Designing a minibinder against a UPF0149 family protein

The target is a UPF0149 family protein from Ectothiorhodospiraceae, possibly one domain of it. Its site is mostly helical, with adjoining loops, and mixes nonpolar patches with charged side chains.

Target sequence: MPSLSTPLSDEELNRLDEFLLADTVPESAMPLSTLDGYLTALALNPDLIPPSEWLPWVWDMDEGEARPEFETQEQAQAILELIMRHYADVNAAVMEGQVDPLFVGNDEQDLTLVDLWCGGFMLAVDVFGEPWWSALLEESPEMLEPIITHAESEDLETVHDVASLKARAPAEAPAAIEAALDSLCDYFVPLREAAARARIETYRREEPKVGRNDPCPCGSGRKFKKCCGGAPPLH

Starting binder, 72 residues: MLEEEVEEFKEYVIVLIEEVEDEADKKSLREMAEDIEEKLESGEITERNAIDRFNILYLYIDMQYVVKLMFE

Co-folded model of the target and the binder:
């Protein structure tokens, strides 16, 4: 089994993208660039959102309900491991403040399309927005402006000419999005670290924040000293 | 102290690993946790990076559950 810390090769990225676009996957599933944007926003979130909650949207951006048809359990395991390895790589990049978005390129026209990436990012912001993304949008909505601007792009299926493609690929958009990501990392990484510590402390229940005569936080209605605080907490 | 934080995250993840019912899955997860520790001890990764990798291993355990639900 490959290490979760190993970034995907170009061949592995292509294999994941090919699966996401296959007829056995719902039409509303995320292509690779959209998945990268989605995972980036998930990684920024101070809440640790598990695959059981976020994978449904990978397969169905509209409602999170349709599912792919896997040929075997081994195929499902392999695809989900590619997704998790890519998530781990994105997460590491977030923690280092060095996010490198996977935009769609057109080398013949020297174009970089950012809209699929931004759409995936904003889906995560919308679906998993409380409380952290909602708070950011209330406090500093300008931090998301470069990403929001391009998440509202028109349907790709209706764009067939070069002039329309150029209109969707402003030369300044990639740099503006990357600068926004630097700011988002500065904002969220400390919050992610604080949230991680808080989750562990809650799980351990090692140090009570309650006075001995206060009502017990377990909800029993007894004084803390007569309930959970009368003996060392079990693990 | 970051050393204490790494140990705390590791202990939490190990509890979750030991609760996994499938012995082959449990063995694979233990090997992943051991790899993180080996890389930390060798200096290949920092303590902060080790904490992140244990968080990722936690998510991988949840992903394994998703795979099982798909084939029930």
């Amino acid at each position: 089994m490959p290490s979760l810390s190993t970034p995907l090769s170009d061949e592995e990225l292509n294999r994941l993208d090919e699966f996401l676009l296959a007829d056995t996957v719902p039409e509303s599933a995320m292509p690779l660039s959209t998945l990268d944007g989605y995972l980036t926003a998930l990684a920024l979130n101070p809440d640790l959102i598990p695959p059981s909650e976020w994978l449904p949207w990978v397969w169905d951006m509209d409602e999170g309900e349709a599912r792919p048809e896997f040929e075997t359990q081994e195929q499902a395991q392999a695809i989900l491991e590619l997704i998790m390895r890519h998530y781990a790589d994105v997460n590491a990049a977030v923690m280092e403040g060095q996010v490198d978005p996977l935009f769609v390129g057109n080398d013949e026209q020297d174009l970089t399309l950012v809209d699929l990436w931004c759409g995936g990012f904003m889906l995560a912001v919308d679906v998993f927005g409380e409380p952290w993304w909602s708070a950011l949008l209330e406090e500093s909505p300008e931090m998301l402006e470069p990403i929001i601007t391009h998440a509202e792009s028109e349907d790709l299926e209706t764009v067939h000419d070069v002039a329309s493609l150029k209109a969707r690929a402003p030369a300044e958009a990639p740099a503006a999005i990357e600068a926004a990501l630097d700011s988002l990392c500065d904002y969220f990484v400390p919050l992610r670290e604080a949230a991680a510590r808080a989750r562990i402390e809650t799980y351990r229940r090692e140090e009570p924040k309650v006075g001995r005569n206060d009502p017990c936080p377990c909800g029993s209605g007894r004084k803390f000293k007569k309930c959970c605080g009368g003996a060392p907490p079990l693990h | 102290m970051l050393e204490e934080e790494v140990e705390e995250f590791k202990e939490y993840v190990i509890v979750l690993i030991e609760e996994v019912e499938d012995e082959a899955d449990k063995k694979s997860l233990r090997e992943m946790a051991e790899d993180i520790e080996e890389k930390l001890e060798s200096g290949e990764i920092t303590e902060r990076n080790a904490i992140d990798r244990f968080n990722i291993l936690y998510l991988y355990i949840d992903m394994q559950y998703v795979v099982k639900l798909m084939f029930e």

Every structure and change in binding here is computed, not measured. Each design modifies the reference, meaning the best binder so far, initially the starting one.

Here's what Y60G, in binder helix 3, does: it sharply lowers predicted affinity. The tyrosine rests against target L4 and E81 and hydrogen-bonds to Q77 and E81, whereas glycine only grazes target M84. The lost contacts probably explain the drop, and glycine may also loosen the helix.

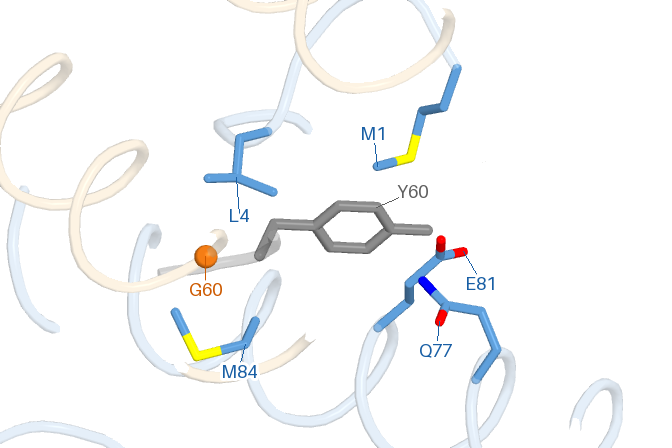
Y60G near target L4, Q77, E81 and M84, with the old side chain gray, the new orange and target residues blue. Dashes in these pictures mark polar contacts in a single prediction; the text follows the consensus of the predictions, so the two can differ.

With E5K, in helix 1, predicted binding holds steady. The glutamate's salt bridge to target R197 gives way to a lysine bridge to E201 and contact with I200. Lysine also sits near the positive target R204, so gains and costs may cancel.

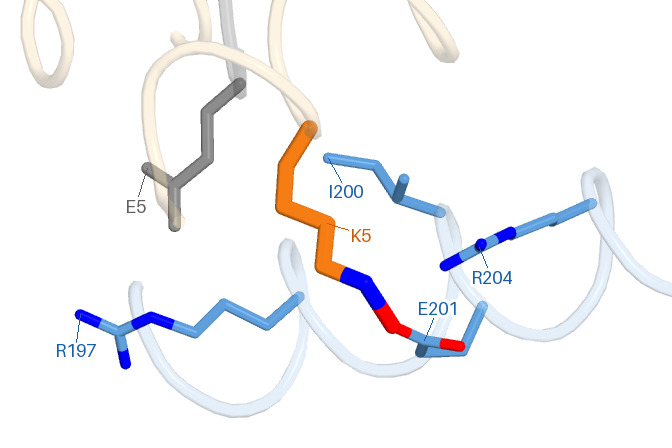
E5K beside target R197, I200, E201 and R204.

As long as it carries M32E, the binder is expected to track the reference closely. This helix 2 methionine lies against target M1, while glutamate finds no lasting partner, suggesting that the contact contributes little.

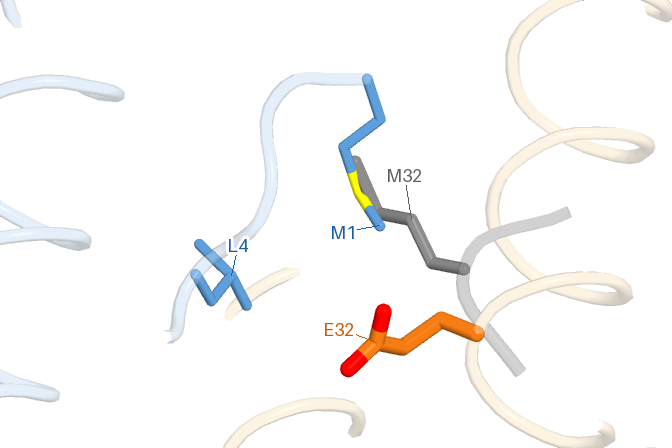
M32E with target M1 and L4.

The next change is D52L, in helix 3, and the computed verdict is stabilizing for binding. Aspartate contacts only target M95, while leucine spans N91, A92 and M95, and binder Y60 gains contact with target M84. A nonpolar side chain seems to suit this uncharged patch better than a carboxylate. This design becomes the reference.

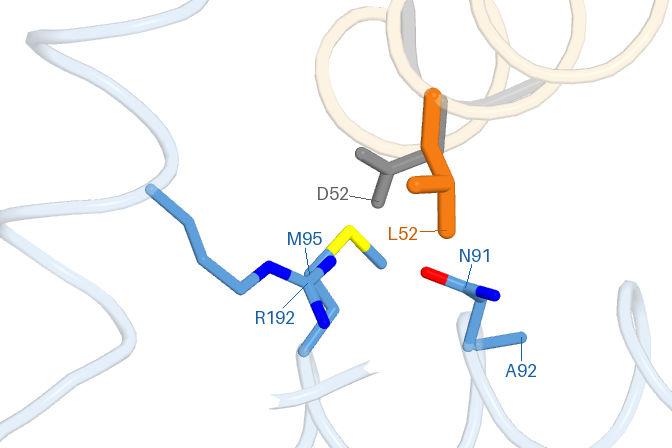
D52L beside target N91, A92, M95 and R192.

Honestly, the I14L design looks like a wash in the prediction. Neither side chain at this helix 1 position keeps contact with the target, and I14 stays.

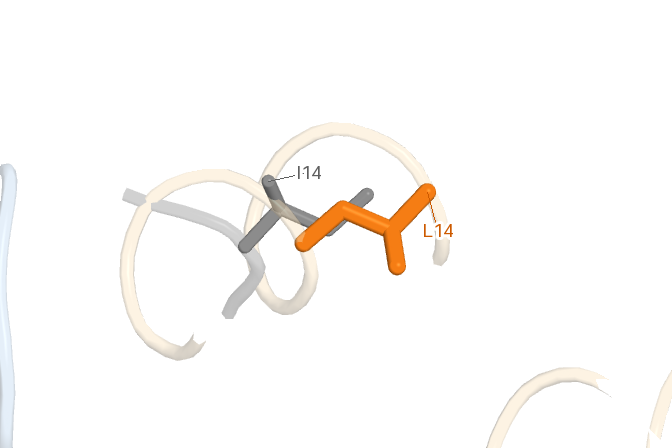
I14L, with no target residue near enough to draw.

For the modelled complex, M70V is an affinity-reducing substitution. Near the end of helix 3, methionine reaches target F70, while valine makes no steady contact. It is probably too short to meet the aromatic ring.

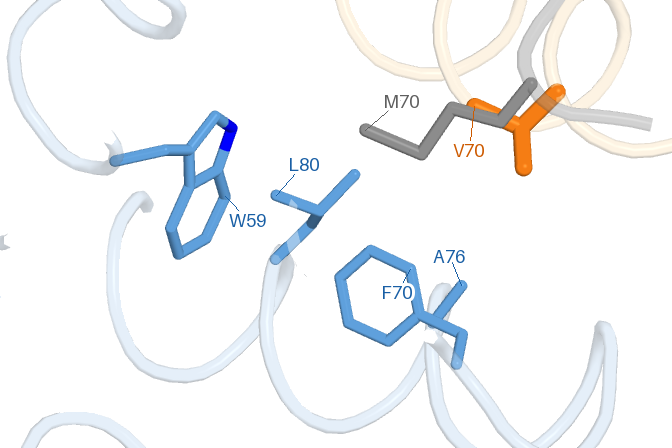
M70V near target W59, F70, A76 and L80.

Here's what E8Q/L59F does: it greatly lowers predicted affinity. In helix 1, glutamine trades a salt bridge to target R204 for a hydrogen bond and lies against I200 and R204. In helix 3, phenylalanine keeps leucine's contacts with target L48, P50, P51 and Y87 and adds I49, while several contacts elsewhere disappear. The ring may crowd that loop, but neither substitution is tested alone.

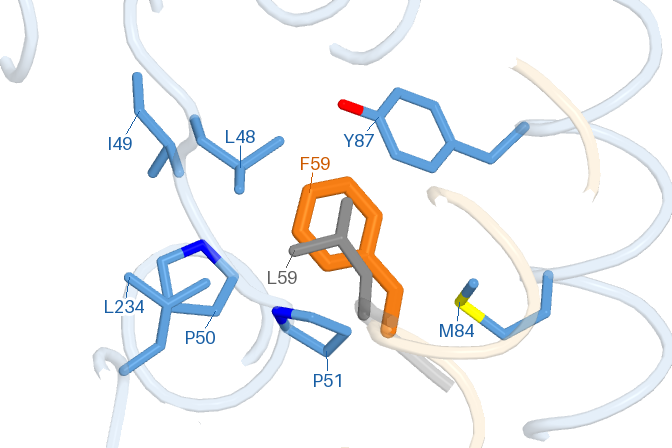
L59F among target L48, I49, P50, P51 and Y87.

With N55E, in helix 3, predicted binding improves. Asparagine only brushes target L48 and A196, whereas glutamate settles against L48 and forms salt bridges with target R192 and R199. A longer, negative side chain plausibly complements these arginines. N55E joins D52L in the reference.

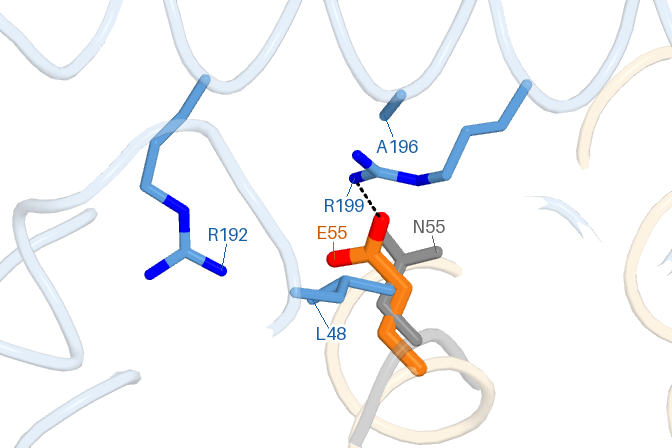
N55E with target L48, R192, A196 and R199.

With E5R/Y60F included, the binder is expected to fall far short of the reference. Arginine keeps contact with target I200, leaves R197 and hydrogen-bonds to the backbone of E201 and Y203. Phenylalanine retains tyrosine's packing but loses its hydrogen bonds to target Q77 and E81, and the binder shifts on the site. The missing hydroxyl is a reasonable suspect, consistent with Y60G, though the pairing leaves the cause open.

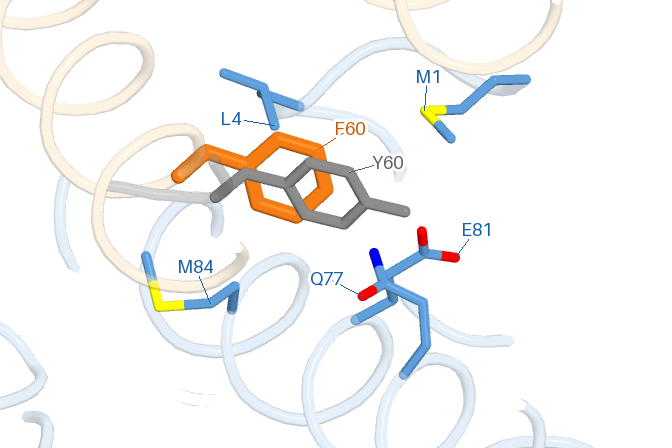
Y60F near target L4, Q77, E81 and M84.

For F9N/R48H, the computed verdict is neutral for binding. In helix 1, asparagine touches target I200 as phenylalanine does. In helix 3, histidine gives up arginine's salt bridge to target E193 and its hydrogen bond to the M95 backbone. The contacts do not explain why these losses are tolerated.

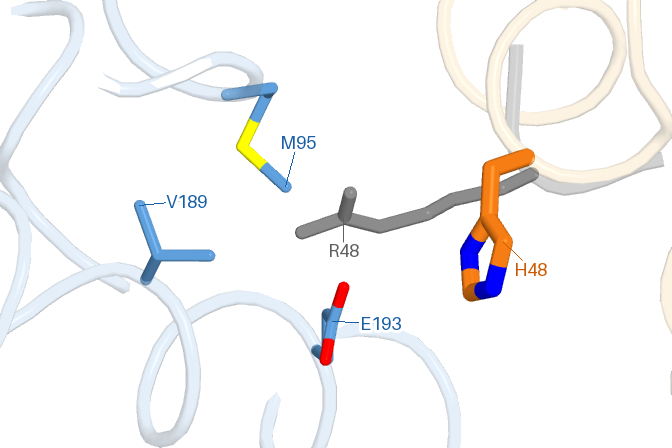
R48H beside target M95, V189 and E193.

Frankly, Y12H looks like a draw in the model. Both rings lie against target Y203 from helix 1, and histidine's added hydrogen bond to that residue brings no clear benefit.

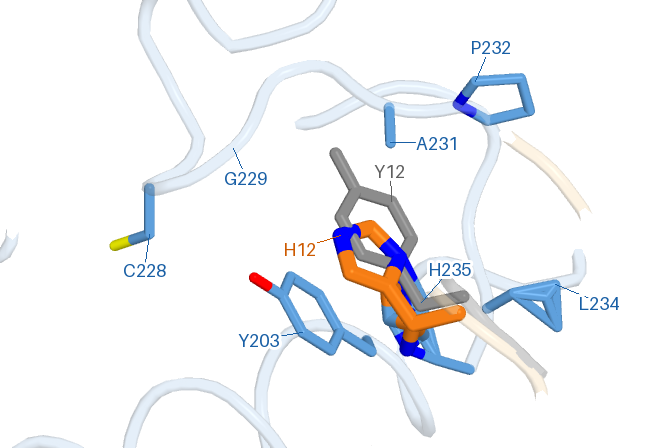
Y12H with target Y203 and nearby residues including P232, L234 and H235.

In the complex, R48K is predicted to be affinity-neutral. Lysine preserves the salt bridge to target E193 but drops the hydrogen bond to the M95 backbone, which again appears dispensable.

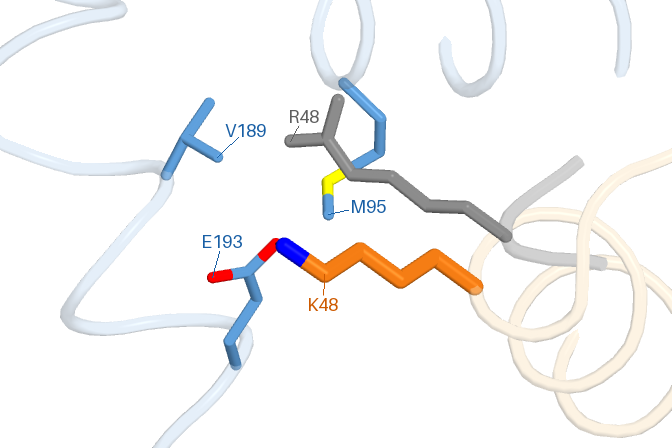
R48K beside target M95, V189 and E193.

Here's what S28V, in helix 2, does: it leaves predicted affinity about the same. Valine rests on target M1, which serine hardly reaches, while binder R48 and L59 lose contacts with target M95 and Y87, respectively. As with M32E, touching M1 seems to matter little.

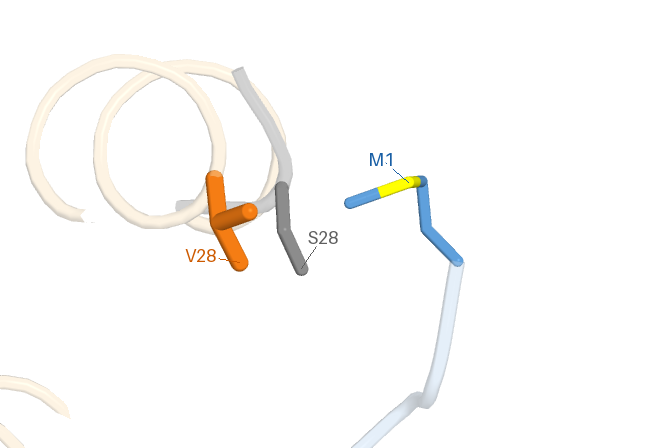
S28V next to target M1.

With E8D/F9L, modelled binding improves. In the current reference, binder E8 lies against target I200 and R204 without a salt bridge, and the shorter aspartate forms one with R204. Leucine keeps phenylalanine's contact with target I200 and adds Y203. Binder R48 also gains a salt bridge to target E96. Either substitution or both could be responsible, and both enter the reference.

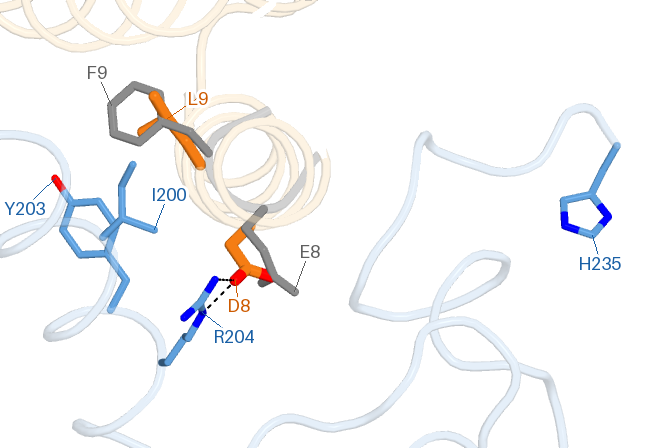
E8D/F9L with target I200, Y203, R204 and H235.

As long as it carries L52G, the binder is expected to underperform the reference by a wide margin. Leucine covers target N91, A92 and M95, while glycine merely skims N91 and R192. New polar contacts elsewhere do not compensate. Together with D52L, this points to the value of nonpolar bulk here, although glycine may also weaken the helix.

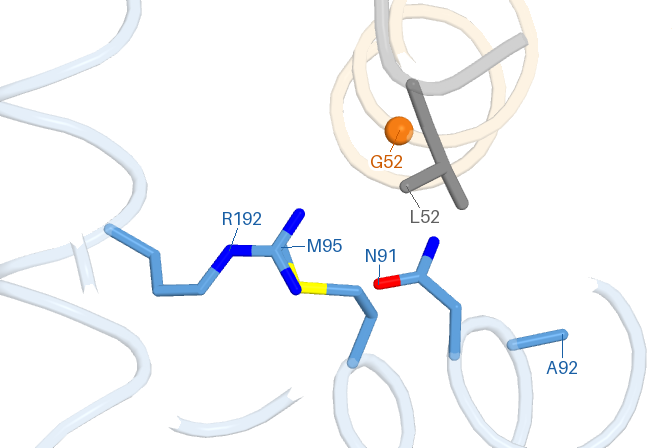
L52G beside target N91, A92, M95 and R192.

The change is D8V, and the predicted verdict is neutral. Valine loses the salt bridge to target R204 but lies against I200, Y203 and R204, so packing may stand in for charge pairing. D8 stays.

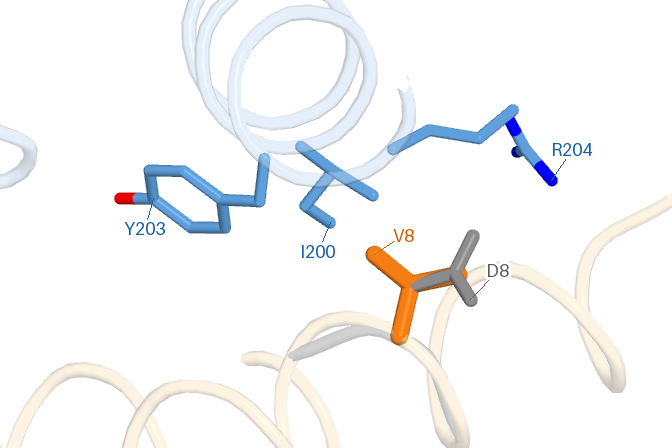
D8V near target I200, Y203 and R204, with the old binder overlaid on the new pose.

Honestly, R30Q looks like no change in computed binding. Neither arginine nor glutamine holds a target contact from this helix 2 position.

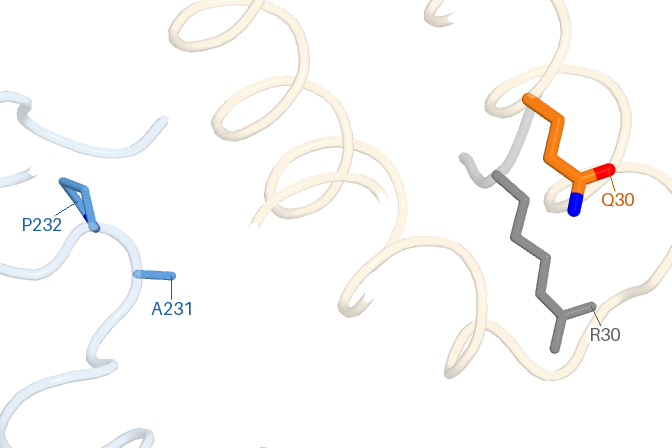
R30Q with target A231 and P232.

The best design overall carries E8D/F9L/D52L/N55E. It is predicted to bind far better than the starting binder, and its interface is modelled with confidence.

Final sequence: MLEEEVEDLKEYVIVLIEEVEDEADKKSLREMAEDIEEKLESGEITERNAILRFEILYLYIDMQYVVKLMFE

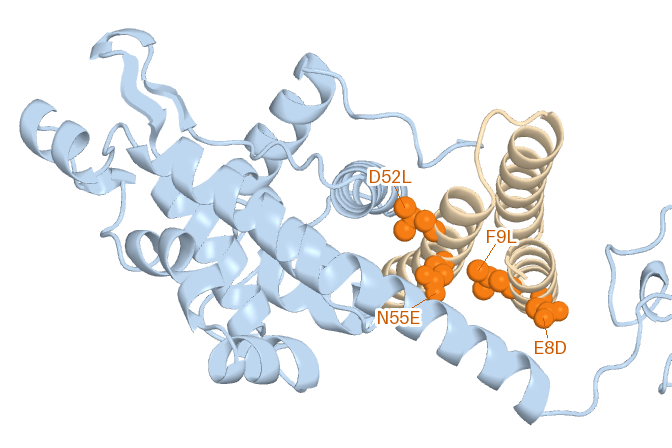
The whole final complex, with the target pale blue, the binder pale orange and the E8D/F9L/D52L/N55E side chains as orange spheres.

Against this target, the predictions favor an interface carried by binder helix 3. They prefer leucine at position 52 over target N91, A92 and M95, glutamate at 55 near target R192 and R199, and a long nonpolar side chain at 70 to reach target F70. At binder position 60 they favor tyrosine, which combines packing with hydrogen bonds to target Q77 and E81. On helix 1, the preferred pair is D8 with L9, facing target I200, Y203 and R204, though valine serves about as well at position 8.

The predictions argue against glycine at binder positions 52 and 60, valine at 70, and the pairs E8Q/L59F and E5R/Y60F, so leucine remains the cautious choice at 59. They are largely indifferent to the substitutions tried at 12, 14, 28, 30, 32 and 48, even where a contact is gained or lost.